Q: The target is a lipocalin-like domain-containing protein from Flavobacterium.

Target sequence: MMKKIIPIIFILLAFTSCSDDDDNTNPLIGSWKLVKTRNFVYGAADYPNKETFTDYSDKNIVYTFDGKSNLTISIDGEKEEHEYEYKLDYLSGGPSSGEPKTQLVLIDNSKWTYGISDKGEMILGKSYVDGSDLYFVRQ

Starting minibinder: SGLFYDFIRNMPNPQRGYLFLNFLKELGIDPEEIDEKYKDEEEFLEFMDKLFYEFREYLRKKFQ

The predicted pose of the binder on its target:
Amino acid sequence: MMKKIIPIIFILLAFTSCSDDDDNTNPLIGSWKLVKTRNFVYGAADYPNKETFTDYSDKNIVYTFDGKSNLTISIDGEKEEHEYEYKLDYLSGGPSSGEPKTQLVLIDNSKWTYGISDKGEMILGKSYVDGSDLYFVRQ
Amino acid sequence: SGLFYDFIRNMPNPQRGYLFLNFLKELGIDPEEIDEKYKDEEEFLEFMDKLFYEFREYLRKKFQ
């Protein structure tokens, strides 16, 4: 005798995900186009007024964050798959450091600082370790 | 306030500023002593460049 209950179980699991679930509490979810980077020359992340901007609006680079910890990066339609996490945590390690917690985006366990510009651009930052800060607009 | 305090306050990335202060604390270096010792901007920047070389190595160990 065959039981037809398995499809109902899958439906019930999907509905438990729909009960005012916080899957969308993450402000990253959706598609974001890279428009510019902020760069610092020769470790200039330590020095004020030594930044430059590089325009990326013509490069067709899009980050797509879903509600299940997946990030897709599309460069001219070629896609790379990554894992991400959005969390409030210490940048350098722990509470004994004296540093405050900050909002982070982990991409493949690599820490990016998170911010929003006055114009609503998302900023993913690596200038804390001599990298670039990436500026995005929603698609 | 002195050259060091102004420098830290004006760093483009405040999270990097906190990491640098933690680095100095681990070395036992007092930020106020830097402000007391280095009043000439050229001497201050030369000192800071030496610290930043060590700080970049510290960051590499912590994050790489």

All structures and binding effects here are computed predictions, not measurements.

The first variant changes the binder's R to N at position 16, Y to M at 18 and R to Y at 56. What happens?

A: The starting binder has no reliable placement on the target, so these helix residues have no assignable partners. The variant ranks worse and is also unplaced, leaving no contacts to explain why.

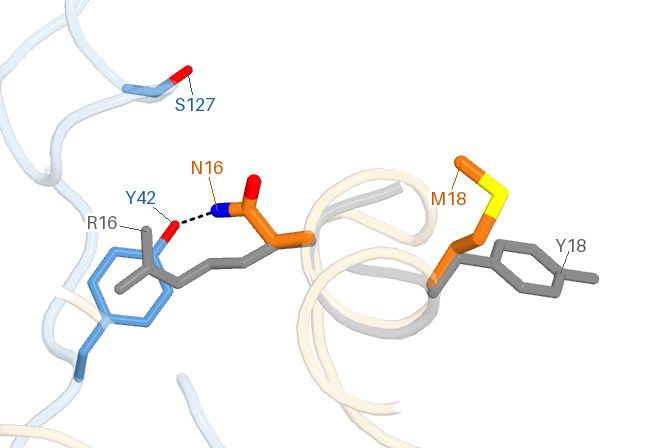
R to N at 16 and Y to M at 18 near target Y42 and S127, with old side chains gray, new ones orange and target residues blue. In every panel, a dashed line is a polar contact in that particular model; the text counts only contacts that most of the models share.

Q: What about Y to K at position 18 with F to N at 63?

A: Neither aromatic ring has a known partner. Computed binding goes down, and with the placement still uncertain, the cause is unclear.

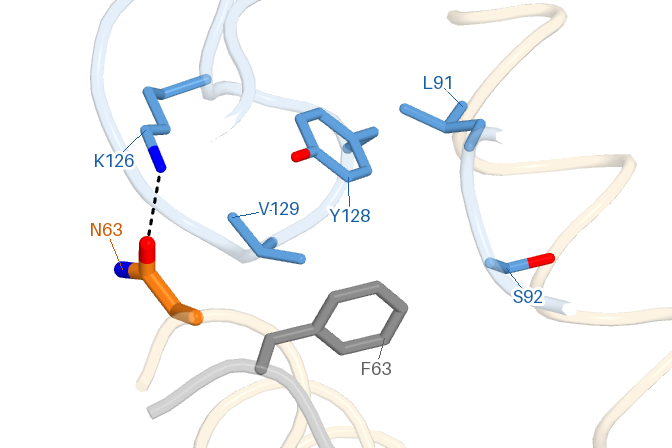
F to N at 63, with target L91, S92, Y128 and V129.

Q: And Q to N at position 15, R to Y at 16 and L to E at 45?

A: Their original contacts are likewise undefined. The calculation disfavors this variant, again without settling on a binding arrangement.

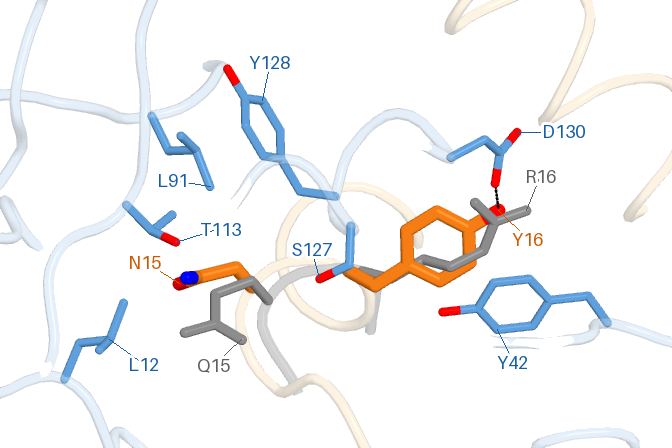
Q to N at 15 and R to Y at 16, with target Y42, L91, Y128 and D130.

Q: Does D to E at position 49 matter?

A: D49, in the binder's fourth helix, has no established partner. The variant ranks about the same and remains unplaced. The change keeps the charge and only lengthens the side chain, and it is not retained.

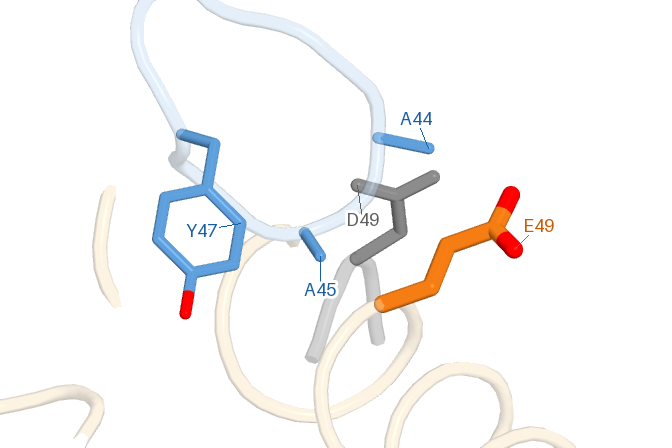
D to E at 49, with target A44, A45 and Y47.

Q: How about R to P at position 16, R to N at 56 and F to I at 63?

A: These too start without defined contacts. Predicted affinity decreases, and no dependable pose emerges. Proline can disrupt a helix, but its effect cannot be separated from the others.

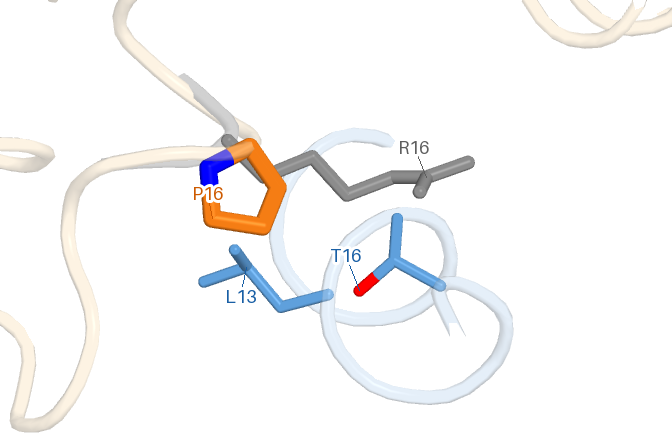
R to P at 16, with target L13 and T16.

Q: Next come F to Y at position 52 and Y to K at 53.

A: These neighbors in the fourth helix have no known contacts. The variant is predicted to bind better and becomes the parent sequence. It has a credible pose, with binder Y52 against target Y42 and G43, while K53 makes no lasting contact. The added hydroxyl or the swap of a ring for a charge may favor this arrangement, but neither is tested alone.

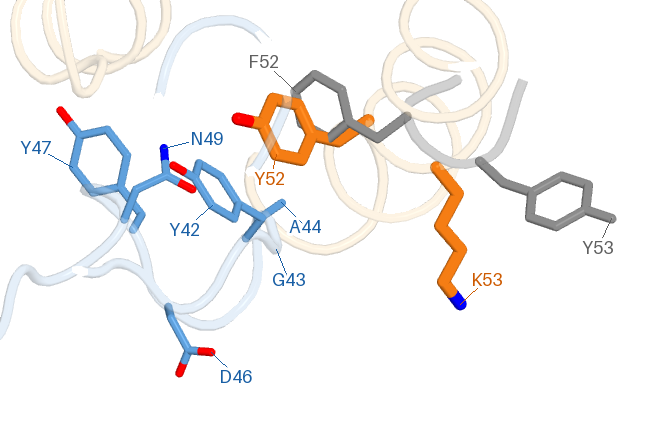
F to Y at 52 and Y to K at 53, with target Y42, G43, A44 and Y47.

Q: On that parent, what about R to E at position 16, R to A at 56 and F to H at 63?

A: Binder R16 lies against target Y42 and Y128, hydrogen-bonds to the backbone of S127 and Y128, and forms a salt bridge with D130. Binder R56 also pairs with D130, touching Y42 and bonding to its backbone. Binder F63 rests on target L91, S92, Y128 and V129.

Computed binding goes down sharply, and the pose is lost. Removing both positive charges at target D130 while making a hydrophobic contact more polar probably costs too much.

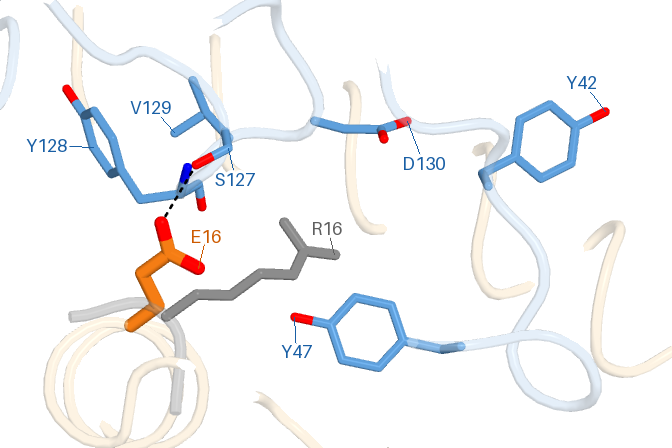
R to E at 16, with target Y42, S127, Y128 and D130.

Q: Suppose Q goes to E at position 15, Y to F at 52 and K to Y at 53?

A: Binder Q15 touches target L91, T102 and T113, with a hydrogen bond to T102. Binder Y52 meets target Y42 and G43, and K53 has no regular partner. This variant ranks worse and has no reliable placement. It restores the starting residues at 52 and 53, so the new charge at 15 cannot be singled out.

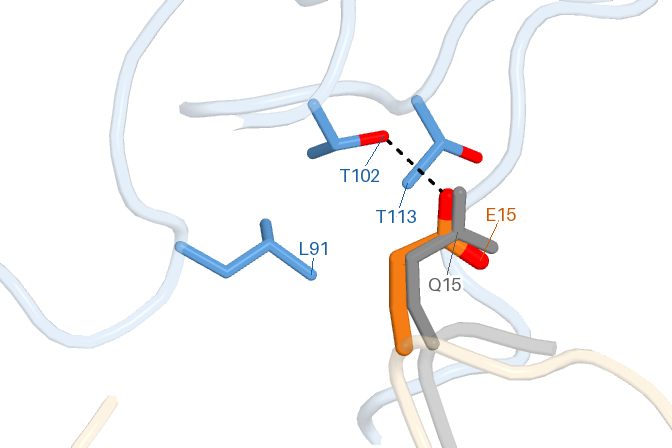
Q to E at 15, with target L91, T102 and T113.

Q: What follows from F to T at position 7 and M to V at 48?

A: F7, in the binder's first helix, sits against target Y47 and hydrogen-bonds to it through its own backbone. Binder M48 only grazes target A44. Predicted affinity decreases. Neither smaller replacement holds a contact, and binder N10, P12 and Q15 lose touch with target P48, S127 and T102, respectively. Losing the ring beside Y47 may loosen this edge.

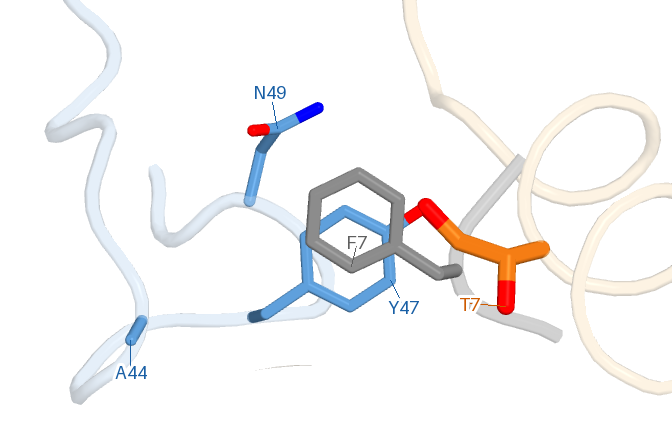
F to T at 7, with target A44, Y47 and N49.

Q: And R to E at position 16 alone?

A: The arginine links target Y42, S127, Y128 and D130. The variant is predicted to bind far worse, with no dependable pose. This isolates the change: glutamate cannot donate arginine's hydrogen bonds and would probably repel target D130.

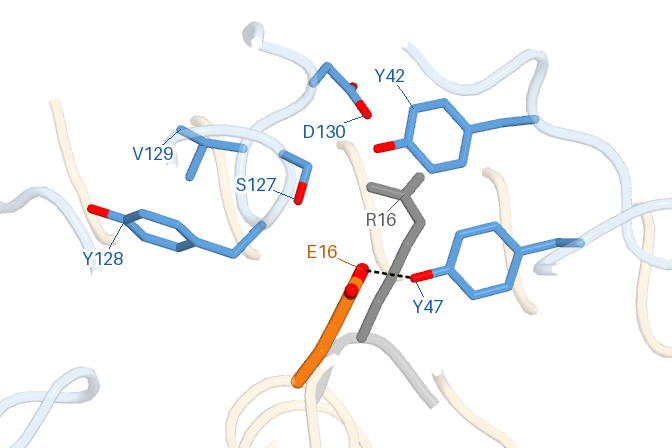
R to E at 16, with target Y42, S127, Y128 and D130.

Q: What does Q to W at position 15 do?

A: The glutamine, in the second helix, contacts target L91, T102 and T113 and hydrogen-bonds to T102. Computed binding goes up, and W15 joins the parent sequence. It lies against target L91, P100 and T102, suggesting that a broad ring on this partly nonpolar surface outweighs the lost hydrogen bond. Binder P12 also trades target S127 for Y42, and binder Y52 gains target A44.

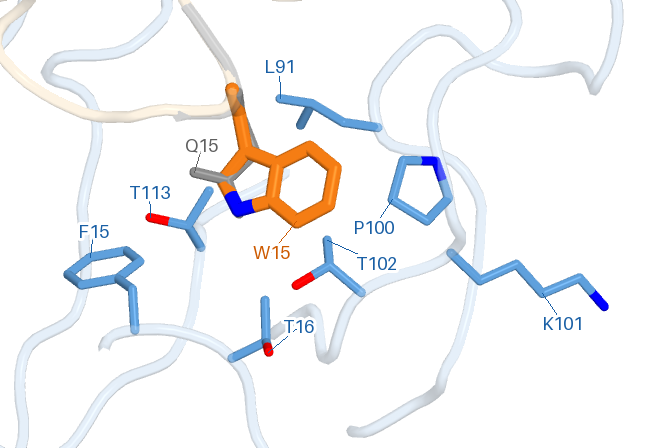
Q to W at 15, with target L91, P100, T102 and T113.

Q: What about P to Y at position 14, R to Y at 16 and R to F at 56?

A: Binder P14 has no stable contact, while both arginines touch target Y42, bond to the target backbone and pair with D130. The calculation strongly disfavors the variant, and its placement becomes uncertain. Aromatic rings could lie against the target's tyrosines, but presumably cannot make up for the salt bridges.

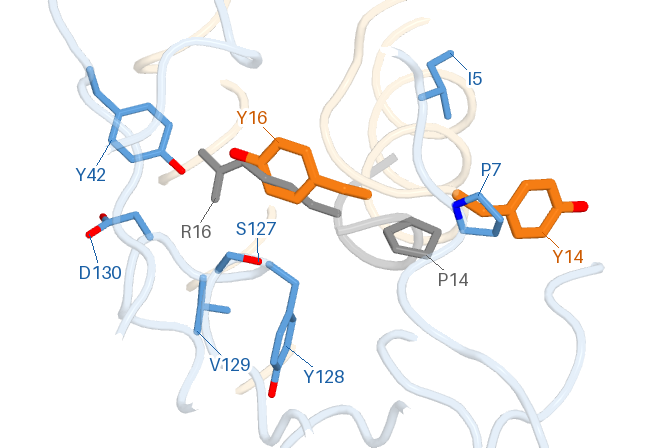
P to Y at 14 and R to Y at 16, with target Y42, Y128 and D130.

Q: And R to M at position 16 with L to F at 21?

A: Binder R16 holds its network around target Y128 and D130, whereas L21 has no consistent partner. This ranks far worse and loses the pose. Methionine is long and flexible but lacks arginine's charged tip, a likely cause, though F21 may contribute.

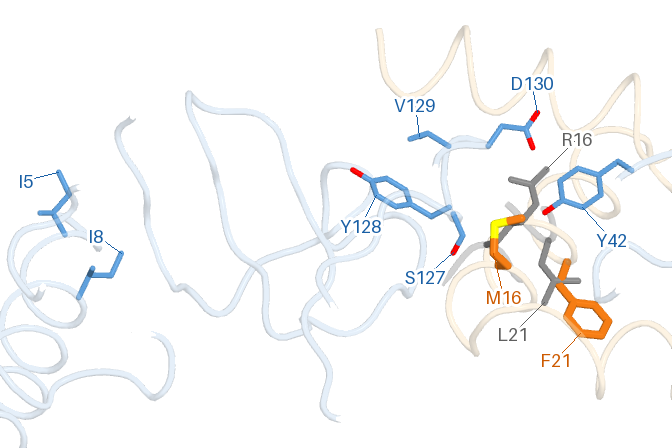
R to M at 16 and L to F at 21, with target Y42, Y128 and D130.

Q: In the first helix, how do L to Y at position 3, F to L at 7 and R to Y at 9 fare?

A: Binder L3 brushes target Y47, F7 rests against A44 and Y47, and R9 has no regular contact. The variant is predicted to bind worse. Neither new tyrosine engages the target, L7 only skims Y47, and binder L45 loses it. As with threonine, this suggests position 7 benefits from a ring, although neither change is isolated.

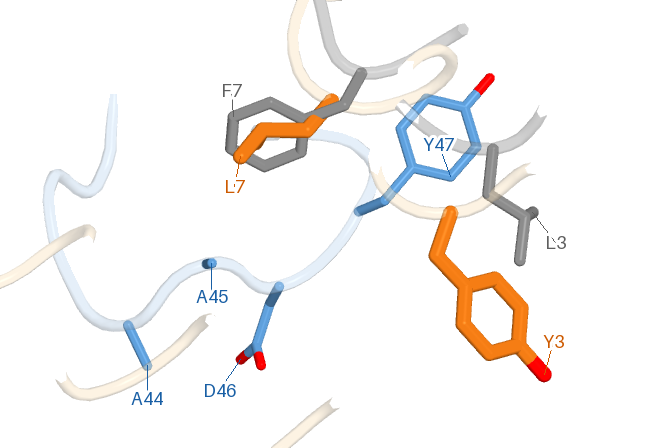
L to Y at 3 and F to L at 7, with target A44 and Y47.

Q: What about M to Q at position 11, N to S at 13 and P to K at 14?

A: These span the loop and the start of the second helix. Only N13 engages the target, hydrogen-bonding to S127 and touching Y128. Predicted affinity increases greatly, and all three enter the parent sequence.

Binder S13 makes only glancing contact with those residues, and Q11 and K14 make no lasting ones. Farther along, binder L19 gains target S92, and N22 meets S96 and hydrogen-bonds to S97, while binder P12 loses target N49. The altered loop may seat the helix better, but no single change can be credited.

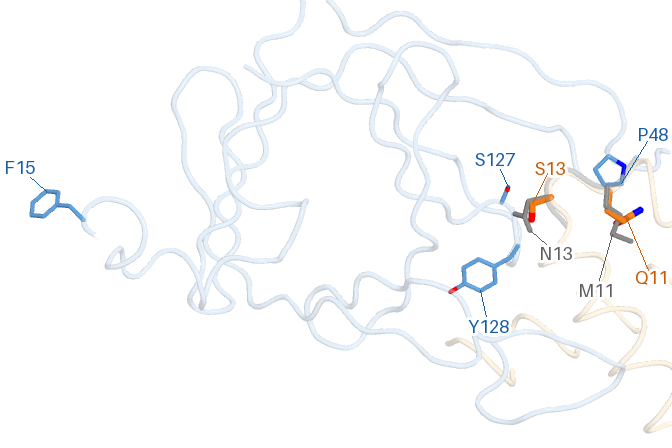
M to Q at 11 and N to S at 13, with target P48, S127 and Y128.

Q: Then F to N at position 7, P to Y at 12 and K to F at 62?

A: Binder F7 contacts target Y47. Binder P12 nestles against target F40 and Y42, its backbone bonding to R38. Binder K62 touches target S92 and bonds to its backbone.

Computed binding goes down steeply. Binder N7 bonds to the backbone of target A45, Y12 keeps only Y42, and F62 holds nothing. Binder N22 also loses its packing with target S96, and R56 its bonds to Y42 and D130. The damage is probably spread over several sites.

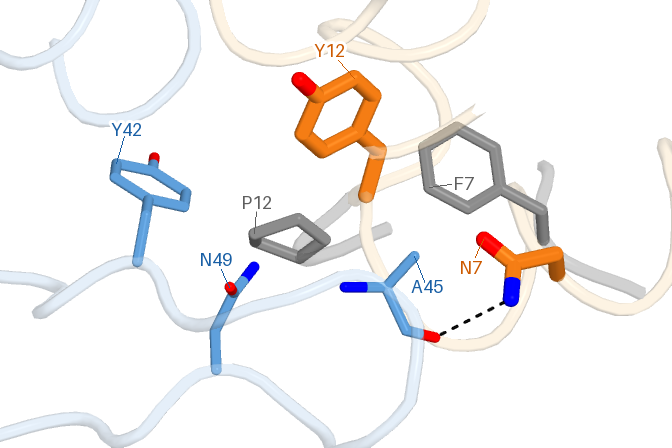
F to N at 7 and P to Y at 12, with target Y42, A45 and N49.

Q: How about R to F at position 16, N to R at 22 and K to S at 25?

A: Binder R16 still pairs with target D130 beside Y42 and Y128. Binder N22 hydrogen-bonds to target S96 and S97, which K25 lightly touches. The variant is strongly disfavored by the calculation and has no trustworthy pose. Losing R16 could explain that, so it says little about the other two positions.

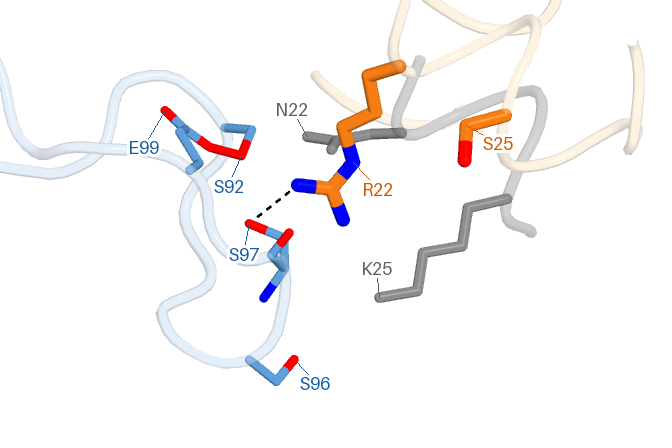
N to R at 22 and K to S at 25, with target S96, S97 and E99.

Q: And I to L at position 8, R to K at 9 and K to P at 50?

A: None of these helix residues has a persistent target contact. The variant ranks better and becomes the parent sequence. The replacements make no lasting contact either, so the effect is probably indirect. Binder P12 gains target S127, and binder D49 hydrogen-bonds to target Y47. Binder N22 gains a bond to target E99 but loses its S97 bond and S96 packing, while binder R56 loses its bond to the target's Y42 backbone. These shifts do not reveal which change helps.

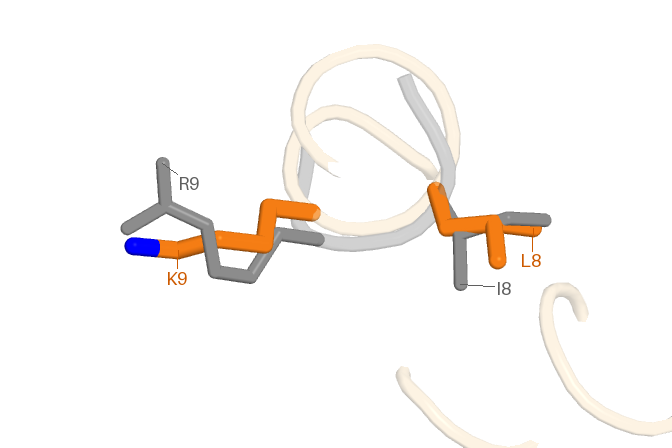
I to L at 8 and R to K at 9, with no target residue close enough to be drawn.

Q: Which design is best overall?

A: That last variant, which ranks far better than the start and has a confidently predicted interface. It carries L8, K9, Q11, S13, K14, W15, P50, Y52 and K53.

Final sequence: SGLFYDFLKNQPSKWRGYLFLNFLKELGIDPEEIDEKYKDEEEFLEFMDPLYKEFREYLRKKFQ

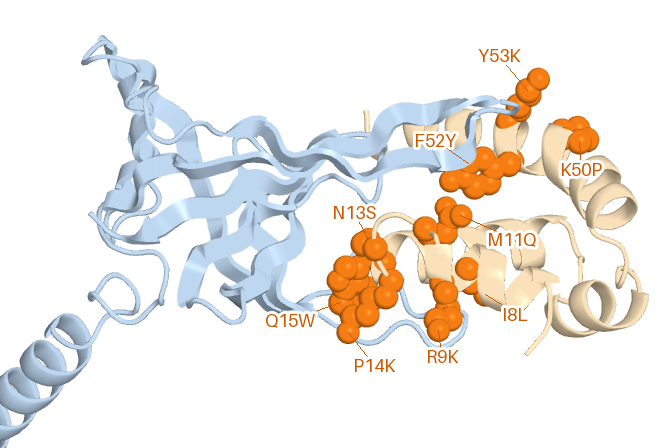
The final complex, with the target pale blue, the binder pale orange and side chains that differ from the start as orange spheres.

Q: What does this target want from a binder?

A: The predictions most clearly favor arginine at binder position 16, pairing with target D130 and bonding to the backbone of S127 and Y128. Binder R56 adds salt bridges to target D46 and D130.

They also favor broad nonpolar surfaces: binder W15 against target L91, P100, T102 and T113, and, on less direct evidence, F7 against Y47, P12 against F40 and P48, and F63 against L91, Y128 and V129. Binder Y52 and K53, favored as a pair, end up along target residues 45 to 48. At the polar edges, binder N22 hydrogen-bonds to target S96 and E99, D49 to Y47, and K62 to the S92 backbone.

The calculation argues most firmly against an acidic residue at 16. Every variant that removes R16 or R56, shrinks F7 or replaces F63 ranks worse, though nearly all carry other changes. Positions with little direct contact, especially in the binder's loop at 11 to 14, are worth varying while P12 is kept.